User: The target is an NYN domain-containing protein, and the binder is an antibody Fv.

Target: MKTIVLIDGGHLRVLARQAGLIYDADLIEAVGLGCVDRAEALIRIQYYDCVPFNGVVRLPVTGVERDFAGTDRWLYDLSERDYMMVRLGTLKFRGFKPRALPLAPGLTDDDFRPDFEQRGLDLRIGLDIADIVSQRSAERLIWVTGDPGLAPAFEHARQRGLQVIVVTFPGQRVPPELLWAADVNRRMEWPAN

Starting design: VH: QVQLKQSGAELMKPGASVKISCKATGYNVAYSYMEWVKQRPGHGLEWIGEILPSFDIINYNEKFKGKATLTADTSSNTAYMQLSSLTSEDSAVYYCARGYDGDYYRFGNGAFEFWGQGTSVTVSS VL: DIQLTQSPASLSASVGETVTITCRASGNAYDFIAWYQQKQGKSPQLLVYNADKLADGVPSRFSGSGSGTQYSLKINSLQPEDFGNYYCQHNNNARHTFGGGTKLELK

Folding the sequences together gives this model.
């Protein structure tokens, strides 16, 4: 059966952190390839993430400017791998939020965290699923995520005759909404890192 | 303005345990990784492990599992490392260092920007 | 884990010279490389992160470069305060590995 893998990069990174793993293009490729069974004909691995935020922001208490700089060279390397399609949204800096409430007098900048929003990523995933359904470019979708927020898009694919497989890892807290959106829960061990 | 103050030098007997403290000022220890590093005389730096209290995450270098135990007390803004079953190979300077903010990990690399002054542990042979 | 091999292990140079220290990774480090300076009896200080980004307050005579498995720290026009030990570090997510170090001595 023709199979497309969809990887939520933001959630895979969190799962890998909790498992104490290096997060790089090698891990992502190993996950994408490793979740496919022998009988499945892998068409593409679609990896969804956001580019690092780059920019200067003012810290919330002192007003000192901080330059955020990240690297995206690993995303470029990932995009060159066989079967890999990298799909990118943007991160929007939304200001600072307190780490705890209520606020106490004598706060420092570190009593706040930056609020970054992933924009355009969910829409991109949803549109890609709709295109897969309309073009009949796959018969199975394998979903690697911990976030049930796109369950409706995968439910739509099921209603249109595609099989939906969710991949889960050992120790992952799995929201019921992920399991309800899938025909199969495929358990996967973390690749050797 | 970020500062990490470590507890003083320790002279220990083999088989004992020692607990090193790392008191943070200028930030809240709950929200950033606290990293621990070993340096033996004439040897380089070895990463021991890290703790992020706000997410209950503790990661160890495999070499130090069973040797080191990392904890934190957020009310005193202090991180701790306990070394058990001391041997002469545990004689070293131990550093704490501030790693990533737990909410920033996607955008950086975990470089250790702020370091404590080091704690010398000497285990008599 | 990614292992790091620094070279040279020691280096003698004069004030005003330009030196380069290399760090080879056992696998692709994806620019997750930092460089530290440690002077005698002091704690390490961050010089470079993300392979080529200078930390705040670090003089522009320091620069990092590289990609893949090969990374370098360059020090232009050495100053007397630059002598000491230099370490590269790989850090990605939940793993940290240090190179073996390079001792930079006055010739």

How does the binder sit?

Model: Everything here comes from modeled structures, so every effect on binding is a prediction. H: and L: mark the binder's heavy and light chains, numbered sequentially rather than by an antibody scheme; unprefixed residues are the target's.

CDR-H3 pairs charges with D49, R99 and D110, and rests aromatic rings on R13 and F116. CDR-L1 lies against the helix carrying R73, W74 and D77, while CDR-L3 follows the loop from G20 to Y23.

User: Are H:D103→Y and L:Y30→W harmful or helpful to the complex?

Model: Harmful, the prediction says. In CDR-H3, H:D103 only grazes R99 and R113, but L:Y30 in CDR-L1 packs against W74 and hydrogen-bonds to D26, D77 and R81. Tryptophan is bulkier and lacks the hydroxyl, which may matter, though the variant has no reliable pose.

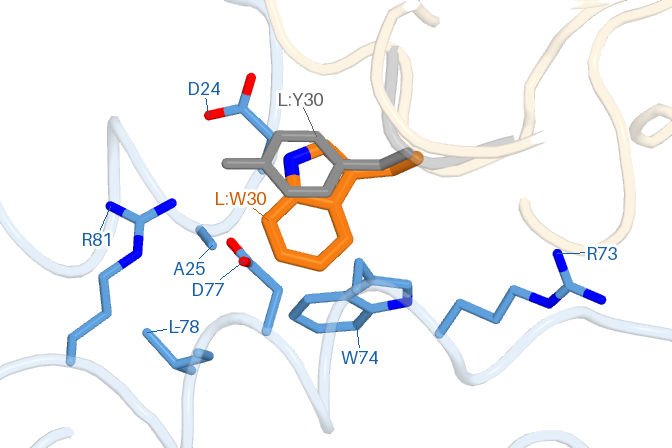
L:Y30→W overlaid on the parent pose near W74, D77 and R81, with the old side chain gray, the new one orange and target residues blue. These views use one predicted model apiece and draw its polar contacts as dashes; the text follows the consensus of the predictions, so the two can differ.

User: Do H:Y104→D and H:F107→R sacrifice binding strength?

Model: Yes, predicted strength falls. Within CDR-H3, H:Y104 has no stable contact, while H:F107 lies against F116. Arginine plausibly suits that aromatic surface poorly, but the new placement is uncertain.

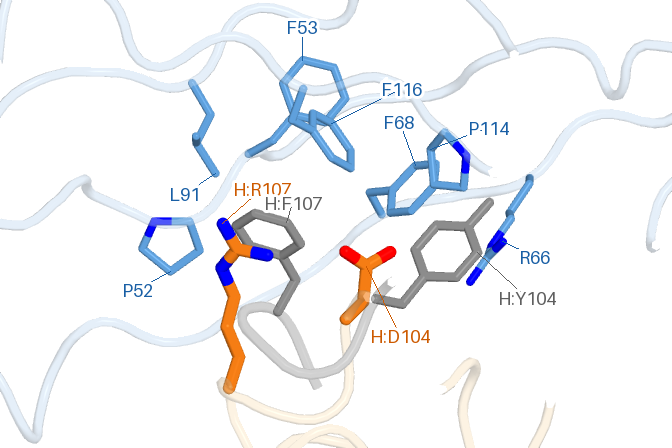
H:F107→R and H:Y104→D near F53, F68 and F116.

User: What do L:Y30→K and L:D52→A do to affinity?

Model: They are predicted to lower it. L:D52 in CDR-L2 has no steady partner. Lysine might complement the acids around L:Y30 but cannot reproduce its ring against W74. Without a dependable pose, that remains an inference.

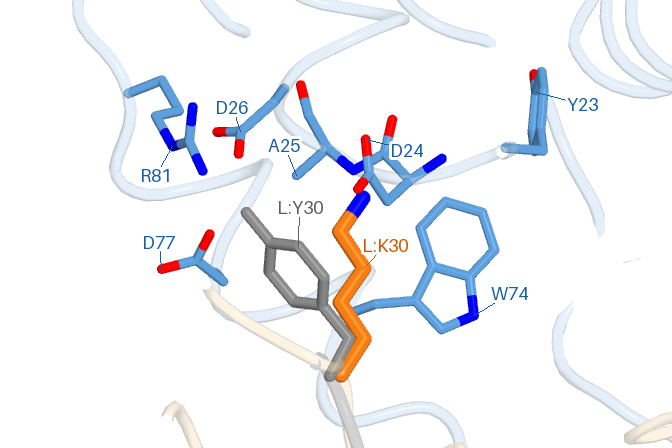
L:Y30→K overlaid on the parent pose near D26, W74 and D77.

User: Do H:D103→S, H:Y104→P and L:D31→Q harm or help?

Model: They are expected to harm the complex. The heavy positions contribute little contact, though proline could constrain their loop. Neutral glutamine cannot keep the salt bridge from L:D31 to R73. The model settles on no clear arrangement.

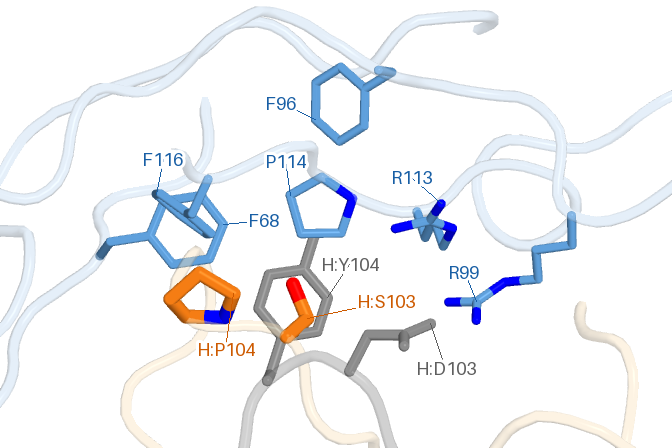
H:Y104→P and H:D103→S overlaid on the parent pose near R99, R113 and F116.

User: Do H:Y104→P, L:Y30→H and L:D31→T cost binding strength?

Model: Yes, by prediction. Besides introducing the CDR-H3 proline, this step shortens the ring reaching toward D77 and R81 and removes the charge facing R73. Any of these could contribute, and the pose is unresolved.

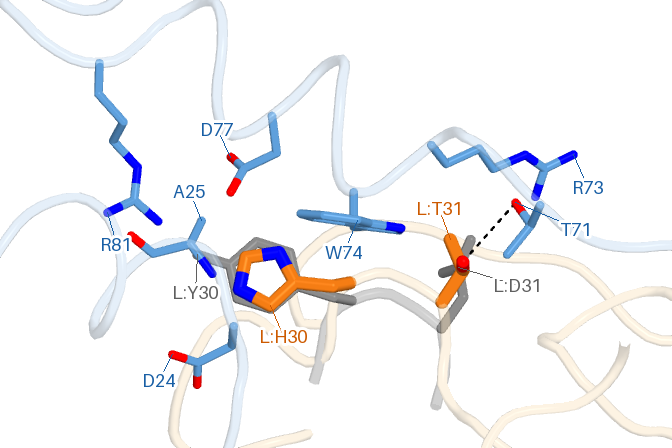
L:Y30→H and L:D31→T near R73, W74 and D77.

User: How do H:Y31→S and H:S32→Y affect affinity?

Model: They raise the predicted affinity. In CDR-H1, serine keeps the R99 contact at H:31, while tyrosine turns the idle H:32 into a hydrogen-bond partner for R99 and D110, also packing on R99. Elsewhere, H:R106 gains a hydrogen bond to Q118 and H:G102 loses its backbone bond to R17. The ring seems better placed one position along, and both edits enter the parent sequence.

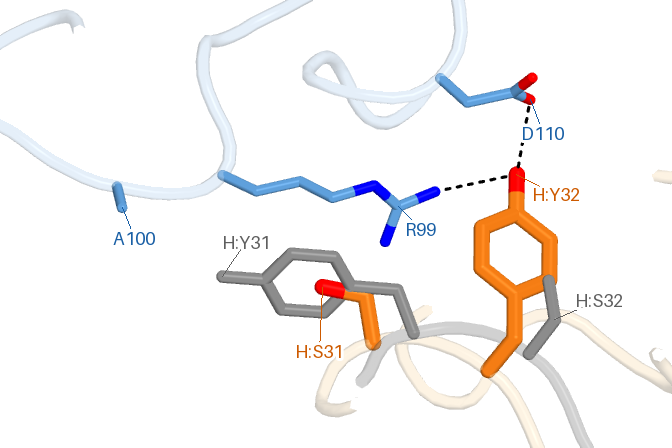
H:Y31→S and H:S32→Y near R99 and D110.

User: Are H:I57→Q and L:N92→F harmful or helpful?

Model: Very harmful in the prediction. H:I57 in CDR-H2 merely brushes Q18. L:N92 in CDR-L3 sits against I22 and Y23 and hydrogen-bonds to the Y23 backbone. A large nonpolar ring may not fit there, although no trustworthy pose emerges.

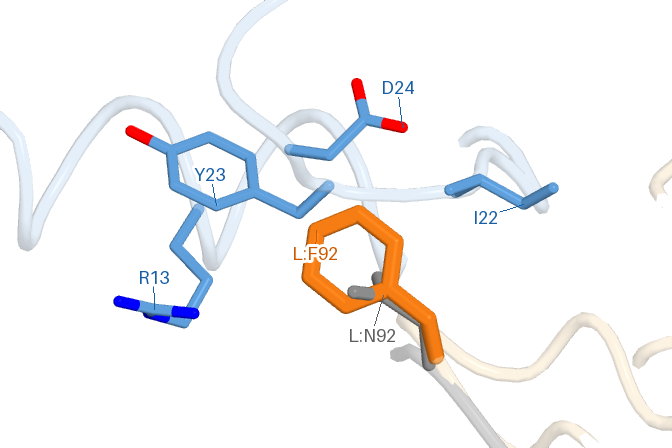
L:N92→F overlaid on the parent pose near I22 and Y23.

User: Do L:F32→M, L:D52→L and L:N92→F sacrifice strength?

Model: Yes, the computed loss is large. L:D52 makes no lasting contact, but L:F32 offers T71 and W74 a flat ring that methionine lacks. The recurrence of L:N92→F makes it a suspect, without isolating it, and the new contacts are unknown.

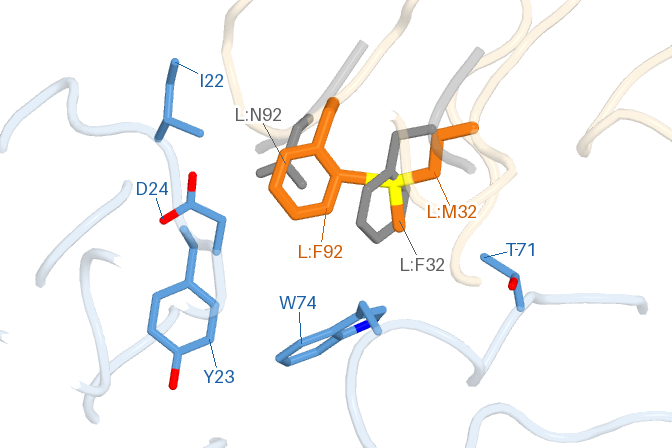
L:N92→F and L:F32→M near I22, Y23, T71 and W74.

User: What do H:Y100→V, H:Y105→D and L:H90→M do to affinity?

Model: Predicted affinity drops sharply. H:Y100 hardly reaches R17, whereas H:Y105 packs against R13 and L:H90 against I22. Aspartate could attract R13, but offers much less surface than tyrosine. The variant cannot be placed reliably enough to assign the loss.

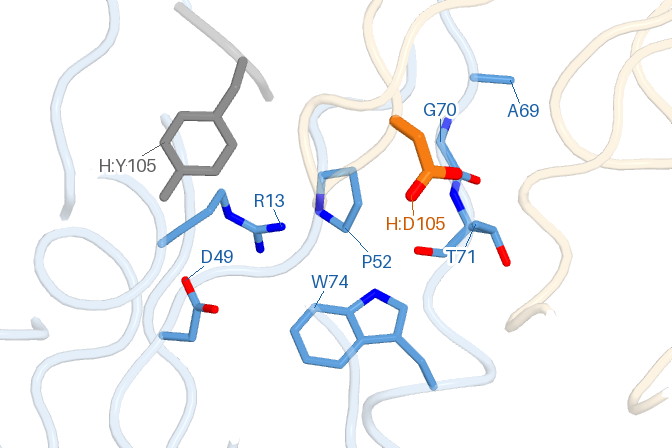
H:Y105→D overlaid on the parent pose near R13, P52 and W74.

User: Do L:H90→I and L:A94→L harm or help the complex?

Model: They are predicted to harm it greatly. In CDR-L3, L:H90 contacts I22, and the small L:A94 nestles against R17 and G20. Branched side chains might crowd this close approach, but no firm pose shows whether they do.

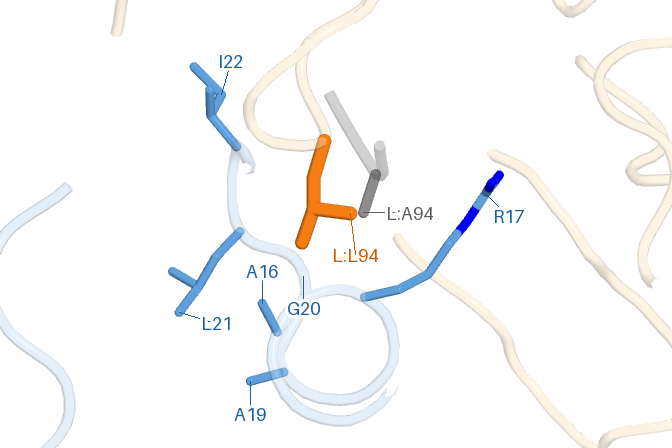
L:A94→L overlaid on the parent pose near R17, G20 and L21.

User: Do H:R106→Y, L:K53→N and L:A55→E sacrifice strength?

Model: No, predicted strength improves greatly. H:R106 forms a salt bridge with D49 but sits near the equally positive R13. Tyrosine hydrogen-bonds to both, packs on C50 and L91, and makes a backbone bond with F53. H:Y105 gains contact with P52 and W74, while H:D103 loses a salt bridge to R99.

In CDR-L2, L:N53 loosens the contact with A69, and L:55 stays out of contact. Relieving repulsion while filling the site is the likeliest explanation, though the edits are not separated. All three carry forward.

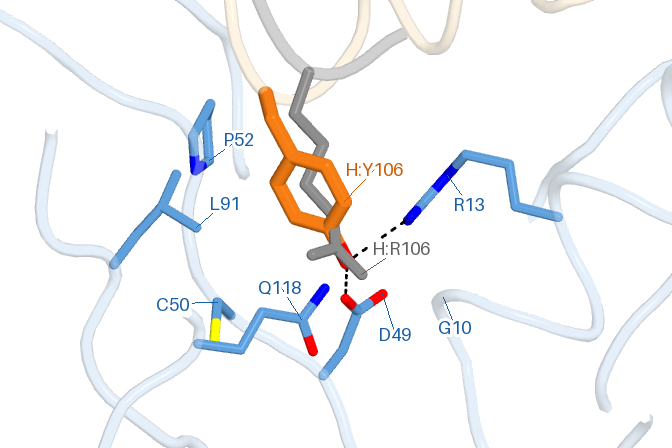
H:R106→Y near R13, D49, C50 and L91.

User: What do H:L52→N, H:Y100→P and H:G102→E do to affinity?

Model: They raise it, as modeled. H:52 in CDR-H2 has no steady contact either way, and proline gives up only glancing contacts with R17 and F68. H:G102 barely meets R17, but glutamate adds a salt bridge and a backbone hydrogen bond to it, probably explaining the gain. L:A94 also gains a backbone bond with L21. These edits join the parent sequence.

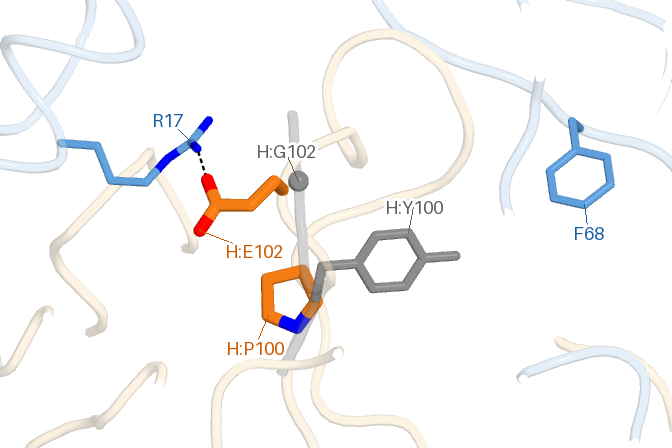
H:G102→E and H:Y100→P near R17 and F68.

User: Are H:Y32→S, H:F107→P and L:N92→D harmful or helpful?

Model: Severely harmful, by prediction. Serine loses the contacts with R99 and D110. H:F107 occupies a hydrophobic pocket lined by F53, V57, F68, F93, F96, P114 and F116; proline instead lands near R13, Y23 and W74 as the pose shifts. L:D92 keeps asparagine's contacts, so the heavy edits look more responsible.

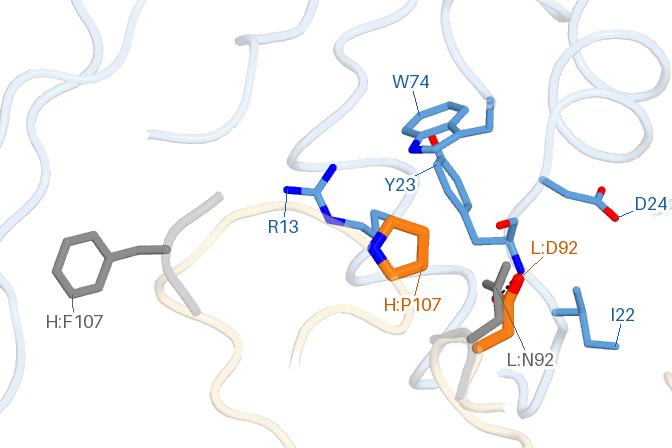
H:F107→P and L:N92→D near R13, Y23 and W74, with the parent overlaid on the new pose.

User: Do L:N50→F, L:N53→V and L:N93→M cost binding strength?

Model: Yes, a great deal in the model. L:F50 trades a hydrogen bond to the A69 backbone for packing along A69 to T71, and L:V53 loses a faint contact. L:M93 retains some packing but forfeits hydrogen bonds to R17 and the backbones of R13 and L21. The H:E102 salt bridge also disappears. Nonpolar contact apparently cannot replace this polar network.

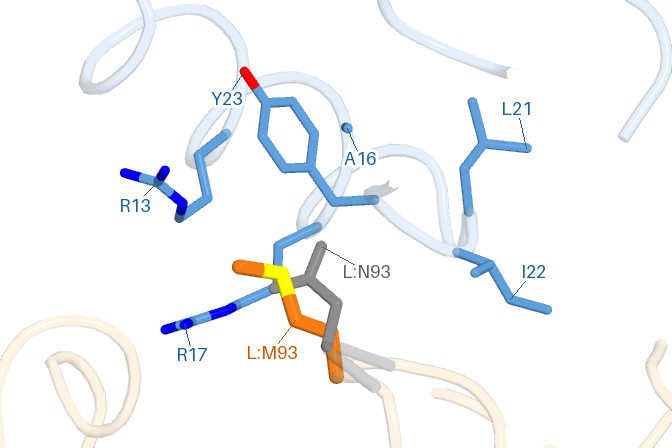
L:N93→M near R13, R17, L21 and Y23.

User: How do H:F107→L, H:G108→P and L:R95→S affect affinity?

Model: They lower the expected affinity. Leucine still reaches F53, F68 and F116 but loses the rest of the pocket, suggesting an incomplete fit. Proline contacts P52 where glycine skims F68 and A69, and L:S95 keeps the I22 contact. R17 also exchanges H:E102 for other partners, including H:E50.

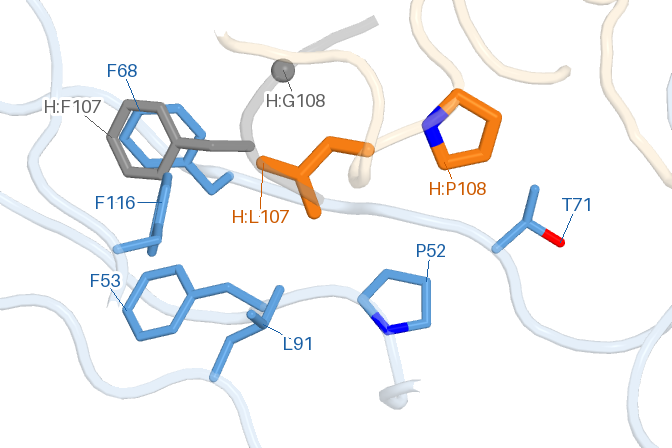
H:F107→L and H:G108→P near P52, F53, F68 and F116, with the parent overlaid on the new pose.

User: Do H:S31→W, H:Y32→D and L:N53→I harm or help?

Model: Neither; the prediction is roughly neutral. H:D32 replaces tyrosine's contacts to R99 and D110 with a salt bridge to R99, while H:D101 loses its own. H:W31 packs on R99 and adds A100, and L:I53 sits more firmly on A69. Gains and losses seem to balance, and the parent sequence stays.

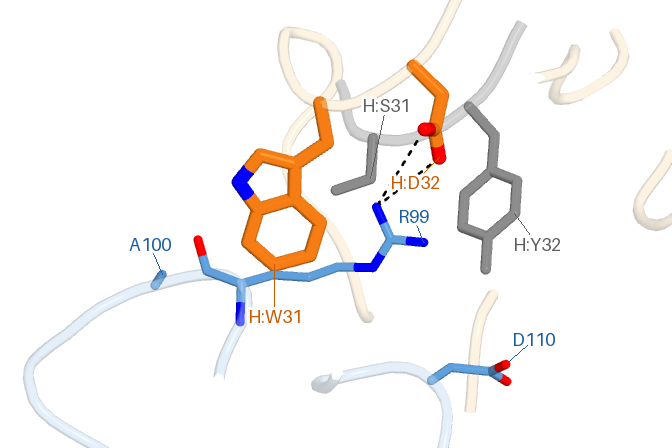
H:Y32→D and H:S31→W near R99, A100 and D110.

User: Do H:Y104→Q, H:Y106→N and L:Y30→H sacrifice strength?

Model: Yes, predicted strength falls steeply. H:Q104 loses only a passing contact with R17. H:N106 just grazes R13 and P52, apparently too short to reproduce tyrosine's hydrogen bonds and packing. L:H30 keeps W74 and hydrogen-bonds to D77, but loses D24 and R81. H:E102 also lets go of R17.

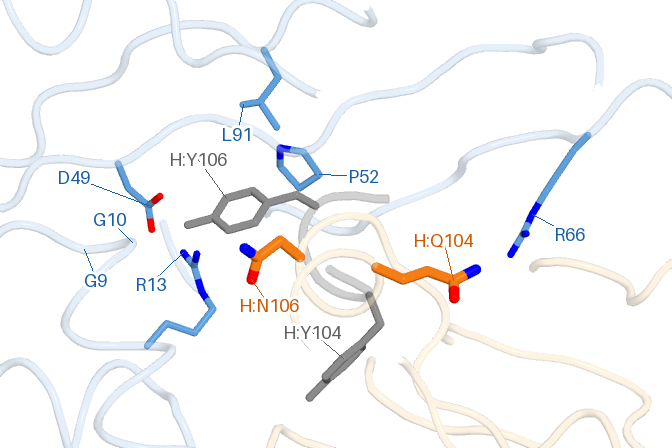
H:Y106→N and H:Y104→Q near R13, D49 and L91.

User: Which design comes out best, and what does this target want?

Model: The best carries H:Y31→S, H:S32→Y, H:L52→N, H:Y100→P, H:G102→E, H:R106→Y, L:K53→N and L:A55→E. It has a confidently modeled interface and is predicted to bind far better than the start.

Final design: VH: QVQLKQSGAELMKPGASVKISCKATGYNVASYYMEWVKQRPGHGLEWIGEINPSFDIINYNEKFKGKATLTADTSSNTAYMQLSSLTSEDSAVYYCARGPDEDYYYFGNGAFEFWGQGTSVTVSS VL: DIQLTQSPASLSASVGETVTITCRASGNAYDFIAWYQQKQGKSPQLLVYNADNLEDGVPSRFSGSGSGTQYSLKINSLQPEDFGNYYCQHNNNARHTFGGGTKLELK

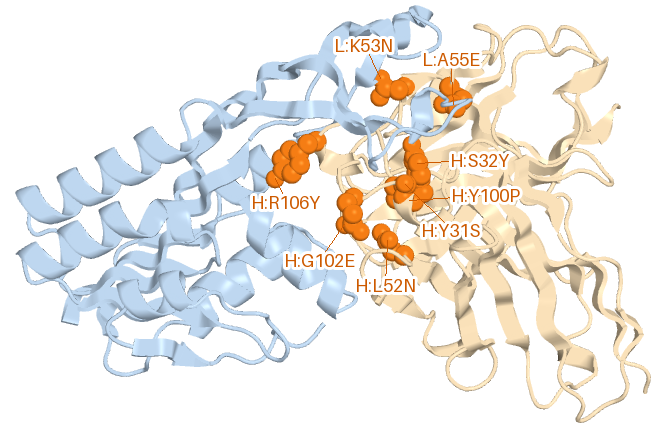
The whole final complex, with the target pale blue, the binder pale orange and side chains that differ from the start as orange spheres.

The predictions favor an aromatic stretch in CDR-H3: H:Y105 against R13, P52 and W74, H:Y106 bridging R13 and D49, and H:F107 filling the hydrophobic pocket. Around it, they favor acids facing the target's arginines, with H:D101 at R99, H:E102 at R17, H:D103 at R113 and L:D31 at R73. H:32 appears to need a side chain that engages R99; tyrosine works, and so does aspartate in a step that also supplies H:W31.

On the light chain, they favor the rings of L:Y30 and L:F32 against W74, compact hydrogen-bonding residues at L:50, L:92 and L:93, and a small L:A94.

Because the edits come in groups, individual preferences remain inferences. With that caveat, the predictions argue against positive charge beside R13, shrinking the CDR-H3 anchors, replacing L:Y30, and putting bulky nonpolar side chains where CDR-L3 meets the target's backbone.